# An antibody Fv against a Micromonosporaceae dehydratase

The starting design is an antibody Fv that sits across strands of 3-hydroxyacyl-[acyl-carrier-protein] dehydratase from Micromonosporaceae. All structures and binding outcomes here come from prediction, and none is measured.

Target: MDESGLTARAEVIADPNDPVFTGHYPGFPVLPGAFVLEFADQAVRRWLGDEQARLVAVERARFLQPVYPGDHLQLDLVLTPSEDGLRSTTSVSTSAGPVAEIRLRHATGVLA

Starting design: VH: QVQLVQSGAEVKKPGASVKVSCKASGYTFTESFIHWVRQAPGQGLEWMGEINPNSGETNYNEKFNTRVTMTRDTSTSTVYMELSSLRSEDTAVYYCVLELETPYKYGLRYWGQGTTVTVSS VL: DIQLTQSPSFLSASVGDRVTITCSASTSIFYVEWYQQKPGKAPKLLIYTTSNLQSGVPSRFSGSGSGTEFTLTISSLQPEDFATYYCHQSKNFRYTFGQGTKLEIK

Computed backbone of the complex, before any changes:
């Protein structure tokens, strides 16, 4: 257990009607990795409650399983301070197991 | 094929610093993370941190955060680990390790031969 | 940080024996790797993603488990299997090893 970080949990449903599933791979709808990254980014911004928080880097990503339309995603966040803002690790899972692990860096506050 | 070749053994006094090099070959240097793992005599393995050779971004074990610096030189496909303020407890074999980034096949796959660092009072 | 505790820490066994080593995590993790280390050598990856054999690893090695409990099994020990074995995990990009299990000839 990382005593230096804060933890949070979010849940997201991969909307089966999202155009990304039908326009990207018709007949084989799989959520692209970029979409999972967007869920992680949104979860961090929501936790911060700070619209000025900006994604500065995707430091690392592991993709362990595809995401399918209708999947219920559980996002478990570990957030720690970084030099310019916040570093986060998001573990993404479904009832079938782990889907992804993502490390992001956000800048908090207004850039000069 | 894939090889990680480390610099030679070092003997240091307490309070000094040591910088170990790890030259990589046989793969695209910037596409995989390099880790440093140490092993004190008769002890288990201890993860020290990782570096992304493409960006230079690091992720350190908190135990070493104030004393370790990892860097890389993409022109020579070499990573470095520097440990400062050495203590006798830092006597160990230090390994650089390549993590394979293939989806579903993650792991510390290729290990350097190890570098013995001895810190004697 | 997630602690991995191996059981047993030391095991004495004979060639041909079936051996099982347990790795227990302090909290739920996604998967483990298993490494073999012989004296004076770097560790060697045996098993990745809990149950997959690394290329060149004999089929007498197998891995299983989920959540907090994982096992490495050697179905019939060979002379070259006497070594120290480590489990390892990397959830949240925080890497930890078990303390090791030394397997010696009886």

Numbering is sequential along each chain, not by an antibody scheme. Binder residues carry VH or VL, and all others belong to the target.

VH E50, VH E57, VH E99 and VH E101 form salt bridges within a patch of target arginines: R60, R62, R103 and R105. VL F93 lies across this patch, and VL Y95 hydrogen-bonds to it. Alongside, VL F30 rests on target S91, P98 and E101, while CDR-H3 reaches target F63 and L64.

## The rim of the arginine patch

With VH N52L/E101R and VL Y31H, the binder is predicted to end up binding worse. VH R101 gives up the salt bridge to target R60 and brings positive charge toward a basic surface. VL H31 still touches target L64 but lacks the tyrosine's hydrogen bond to R62, and VH L52 only grazes target E59. Either lost interaction could contribute.

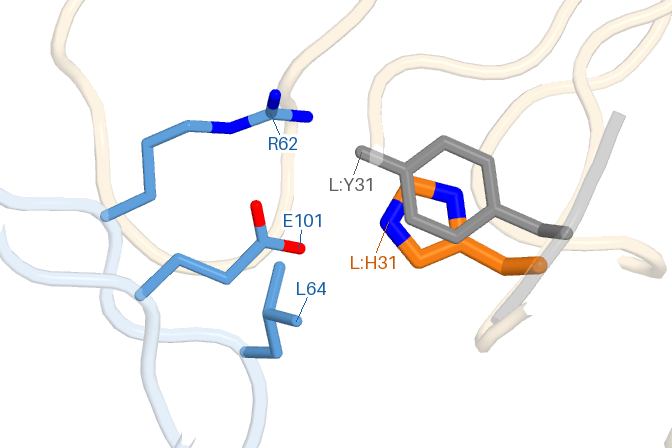
VL Y31H beside target R62, L64 and E101, with the old side chain gray, the new one orange and target residues blue. Each close-up shows one of several predicted models, with close polar atoms joined by dashes; the discussion ignores those that don't recur across predictions.

Introducing VH N52K/E57A and VL F30L is expected to leave binding about the same. VH position 52 stays out of contact, VH A57 drops the salt bridge to target R105 along with a nearby like charge, E59, and VL L30 still covers target P98 and E101. Lost attraction and relieved repulsion may cancel. The starting sequence remains the working design.

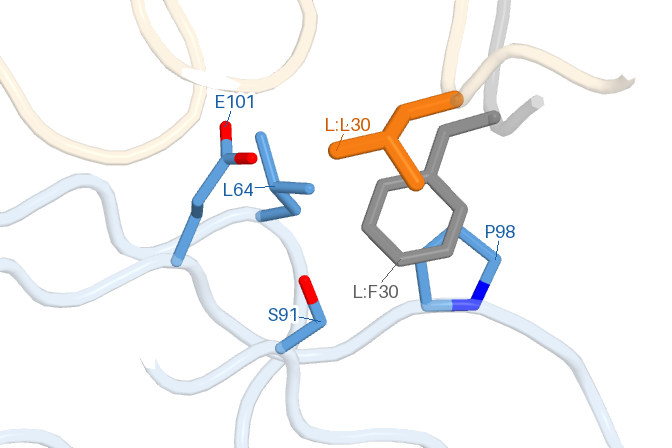
VL F30L near target S91, P98 and E101.

With VH I34M/K105S and VL R94I in place, predicted binding is stronger, and this becomes the working design. None of these positions contacts the target steadily, before or after, so direct contacts do not explain the gain. Removing two positive charges may suit the basic surface. Among nearby adjustments, VL Y31 gains a hydrogen bond to target E101.

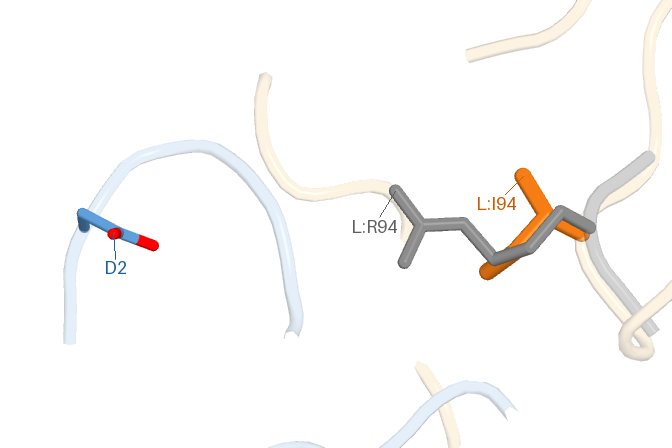
VL R94I with target D2.

For VH T102E/Y104A, the predicted outcome is a gain of affinity, and both substitutions carry forward. VH Y104 lies against target F63, L64 and Q65, with a backbone hydrogen bond to F63, whereas alanine only brushes the site. VH position 102 makes no steady contact either way. The contacts leave the gain unexplained, though added negative charge may help.

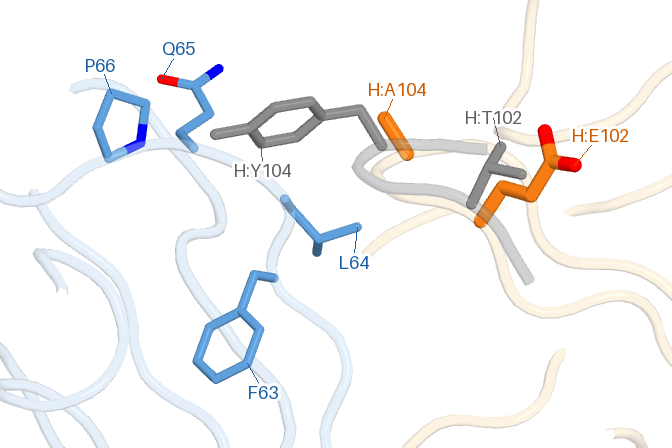
VH T102E/Y104A near target F63, L64, Q65 and P66.

## Around target R60, R62 and R103

The VH E99S/E101V variant is predicted to lose a great deal of affinity. In the working design, VH E99 pairs with target R60 and R62, and VH E101 with R60. Neither replacement can form a salt bridge, which plausibly accounts for the loss, but the variant cannot be placed reliably enough to read its contacts.

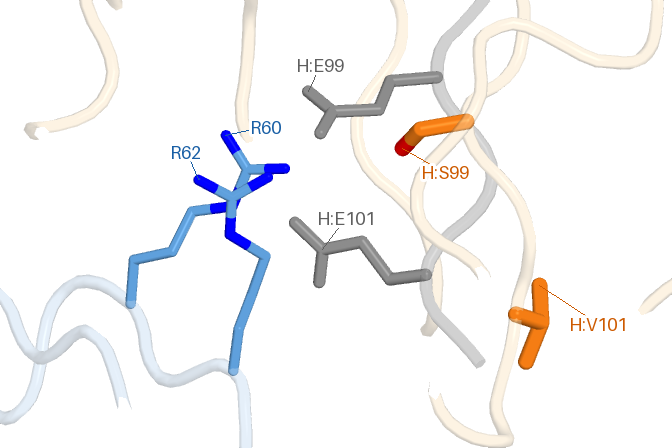
VH E99S/E101V with target R60 and R62.

Under VH E50Y and VL F93M, the modelled interface becomes weaker. VH Y50 only skims target R60 and R103, where glutamate forms salt bridges to both. VL M93 covers the same residues as phenylalanine, so the lost acid is the likelier cause, although VL Y31 also loses its hydrogen bonds.

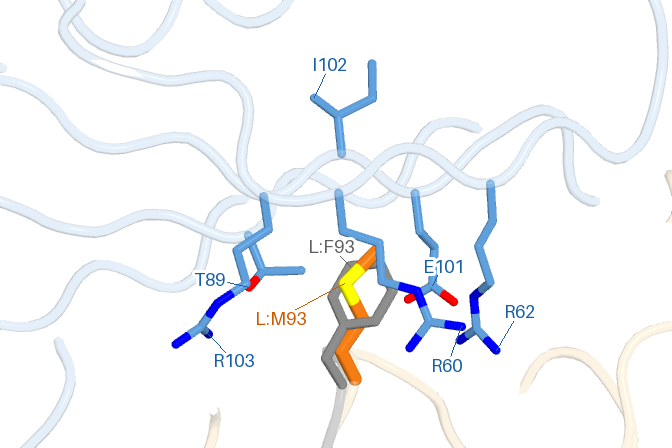
VL F93M among target R60, R62, E101, I102 and R103.

As for VH Y106W with VL F30S/F93V, the binder ends up far worse in predicted binding. VH W106 keeps target R62 but loses L64 and the hydrogen bond to the F63 backbone. VL S30 hydrogen-bonds to target E101 while leaving S91, V92 and S93, and VL V93 reaches only target R103. Small side chains probably cannot span what the phenylalanines cover.

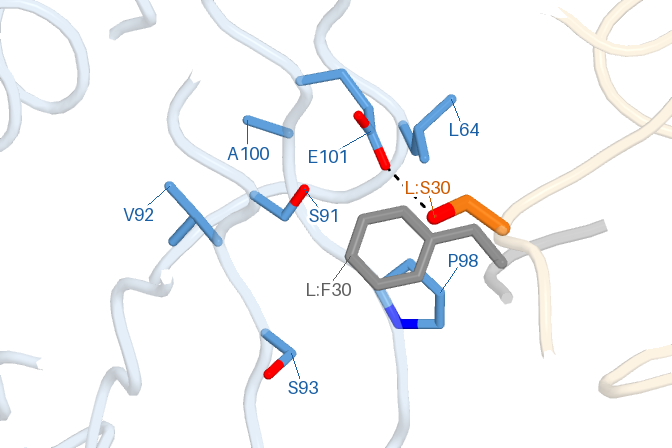
VL F30S near target S91, V92, S93, P98 and E101.

Introducing VH F33W and VL F30Y/S90D lowers predicted binding. VL D90 forms a salt bridge to target R62 where serine offers a hydrogen bond, and VH W33 extends from target R60 to E59. However, VL Y30 loses target S91, V92 and S93, and VL Y31 loses its hydrogen bonds. The extra charge pair apparently fails to repay the disturbance around it.

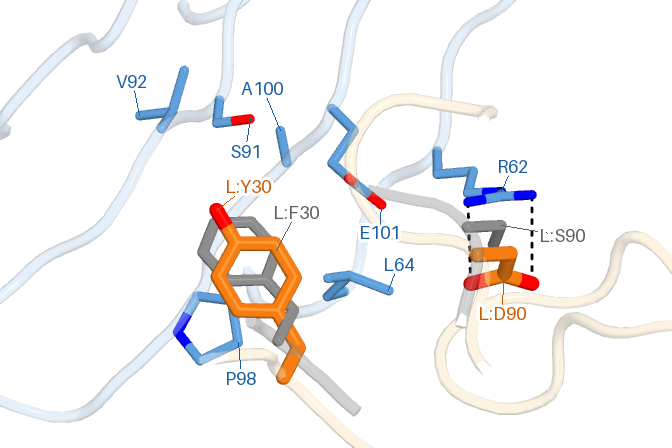
VL F30Y/S90D with target R62, S91, P98 and E101.

With VL S90L/Y95I in place, computed binding is weaker than for the working design. VL L90 rests against target R62 without serine's hydrogen bond, and VL I95 loses the tyrosine's bonds to R60 and R62. Although VL E33 picks up a salt bridge to R62, these arginines seem to prefer hydroxyl partners to hydrocarbon here.

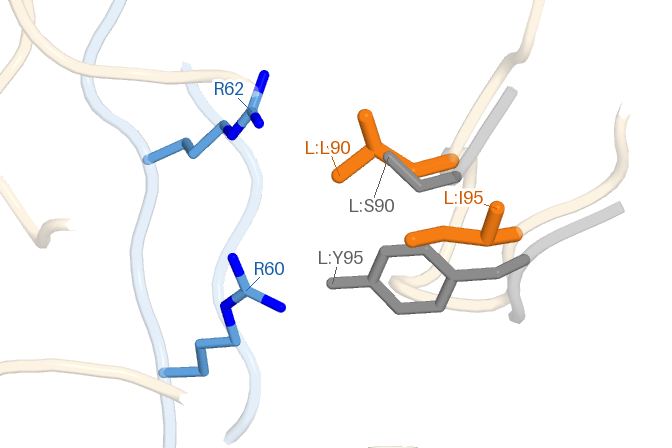
VL S90L/Y95I with target R60 and R62.

## The flanks at target L64 and R87

For VH P103Y/A104Y with VL Y31R, the prediction is essentially no change in affinity, and the working design stands. The restored VH Y104 spreads over target F63 through P66, while VH Y103 loses proline's faint touch on F63. VL R31 trades hydrogen bonds to target R62 and E101 for one to the L64 backbone. Gains and losses may balance.

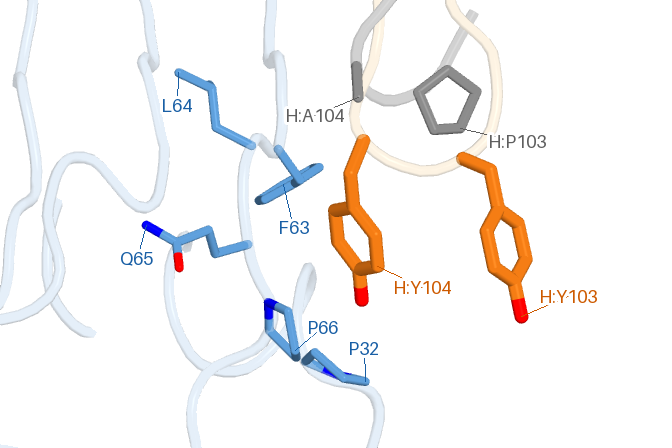
VH P103Y/A104Y near target F63, L64, Q65 and P66.

The VH F33L/T58L/N59Y variant gains predicted affinity and becomes the working design. VH Y59 lies against target R87 as well as R103, whereas asparagine meets only R103. VH L33 keeps target R60, and VH L58, like threonine, hardly reaches R87. Aromatic rings pack well with arginine, making the tyrosine a plausible contributor, though this trial does not isolate it.

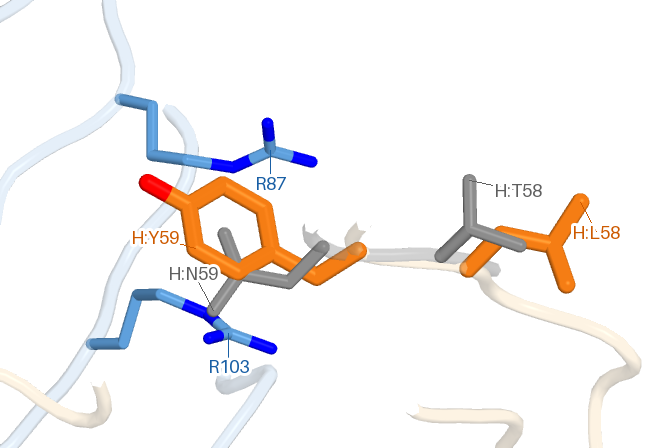
VH T58L/N59Y beside target R87 and R103.

## Heavy-chain partners of target R60

Under VH E50W/Y106N, the interface is expected to become far weaker. Tryptophan removes the acid that pairs with target R60 and R103. Asparagine replaces a tyrosine that covers target R62 and L64 and bonds to the F63 backbone. No dependable pose emerges, so the new contacts are unknown.

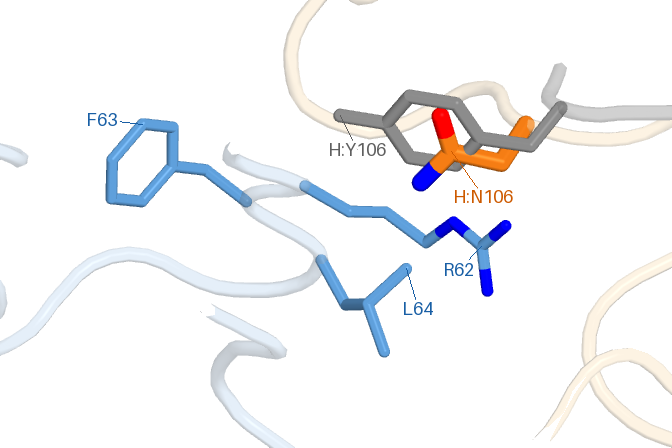
VH Y106N with target R62, F63 and L64.

As for VH E101Q with VL K91H, the binder is predicted to bind about as well as before, and neither substitution is kept. VH Q101 holds target R60 through a hydrogen bond in place of the salt bridge, suggesting that a neutral polar partner suffices here. VL H91, like lysine, only grazes target S91 and E101.

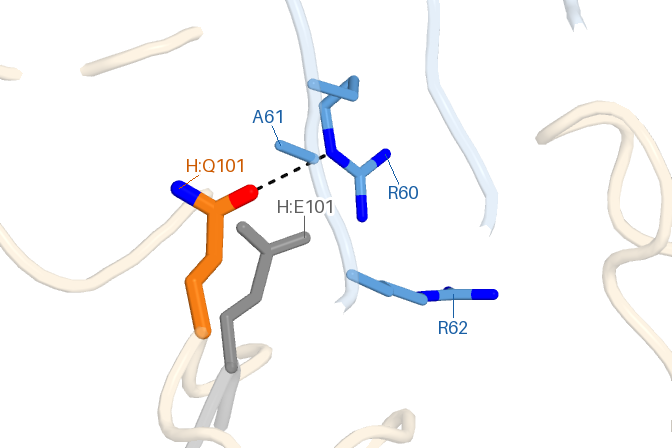
VH E101Q beside target R60, A61 and R62.

## The light-chain aromatics and CDR-H2

Introducing VH Y59N and VL F30D is predicted to lower binding. VH N59 stays on target R103 but exchanges packing against R87 for a hydrogen bond. VL D30 loses target S91 and S93 and sets a negative charge beside target E101. Repulsion there may add to the lost packing: even a largely basic site has acidic spots.

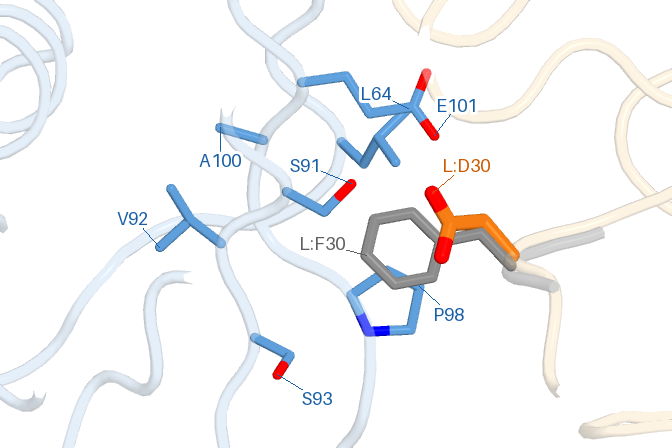
VL F30D near target S91, S93, P98 and E101.

With VL F30H/Y95Q in place, modelled binding is far weaker than for the working design. VL H30 retains target P98 and E101 but loses S91 and S93. VL Q95 scarcely meets target R60 and lacks the tyrosine's hydrogen bonds to R60 and R62, suggesting that polarity is insufficient without the ring's reach and rigidity.

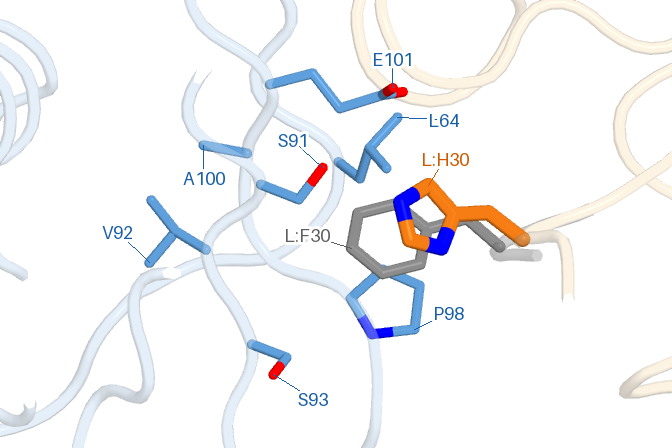
VL F30H near target S91, S93, P98 and E101.

For VH Y59N with VL F93S/Y95D, the predicted outcome is a large loss of affinity. With the rings gone from the arginine patch, VH N59 only brushes target R87, VL S93 skims T89 and R103, and VL D95 finds no steady partner despite its charge. The binder shifts, and VH E50 loses its salt bridge to target R60. Together, the rings may hold the acids in register.

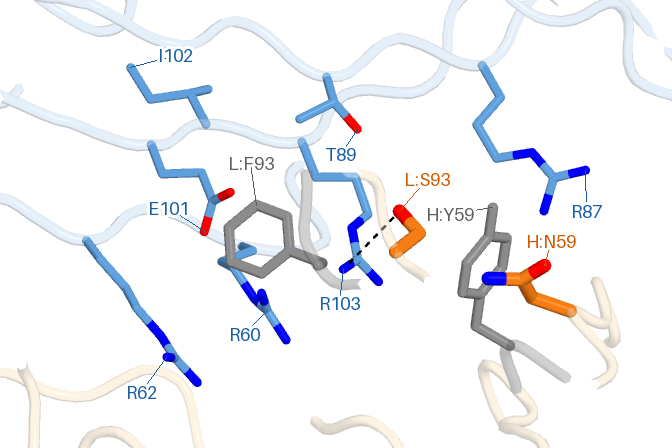
VL F93S and VH Y59N with target R60, R62, R87, T89 and R103.

## The whole interface

The best design carries VH F33L/I34M/T58L/N59Y/T102E/Y104A/K105S and VL R94I. It is predicted to bind far better than the start, with a confidently modelled interface.

Final design: VH: QVQLVQSGAEVKKPGASVKVSCKASGYTFTESLMHWVRQAPGQGLEWMGEINPNSGELYYNEKFNTRVTMTRDTSTSTVYMELSSLRSEDTAVYYCVLELEEPASYGLRYWGQGTTVTVSS VL: DIQLTQSPSFLSASVGDRVTITCSASTSIFYVEWYQQKPGKAPKLLIYTTSNLQSGVPSRFSGSGSGTEFTLTISSLQPEDFATYYCHQSKNFIYTFGQGTKLEIK

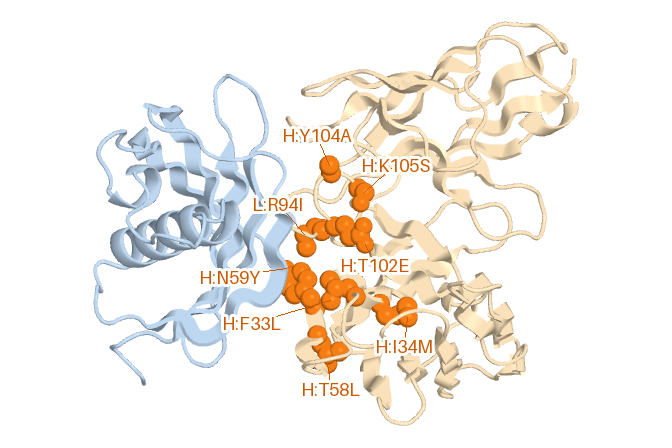
The final complex, with the target pale blue, the binder pale orange and side chains that differ from the start as orange spheres.

The predictions favor a binder that meets target R60, R62 and R103 with both acids and aromatic rings. Because substitutions come in groups, the preferences at single positions are inferences. They point to glutamate at VH 50 and VH 99, glutamate or glutamine at VH 101, phenylalanine at VL 93, and tyrosine at VL 95 and VH 106. VL S90 and VL Y31 supply further hydrogen bonds to target R62.

On the flanks, the predictions favor tyrosine at VH 59, against target R87 and R103, and a hydrophobic side chain such as phenylalanine or leucine at VL 30. Less positive charge on loop positions outside the contact also appears helpful. They disfavor bulky aromatics in place of VH E50, small side chains in place of the central rings, and an acid at VL 30 beside target E101.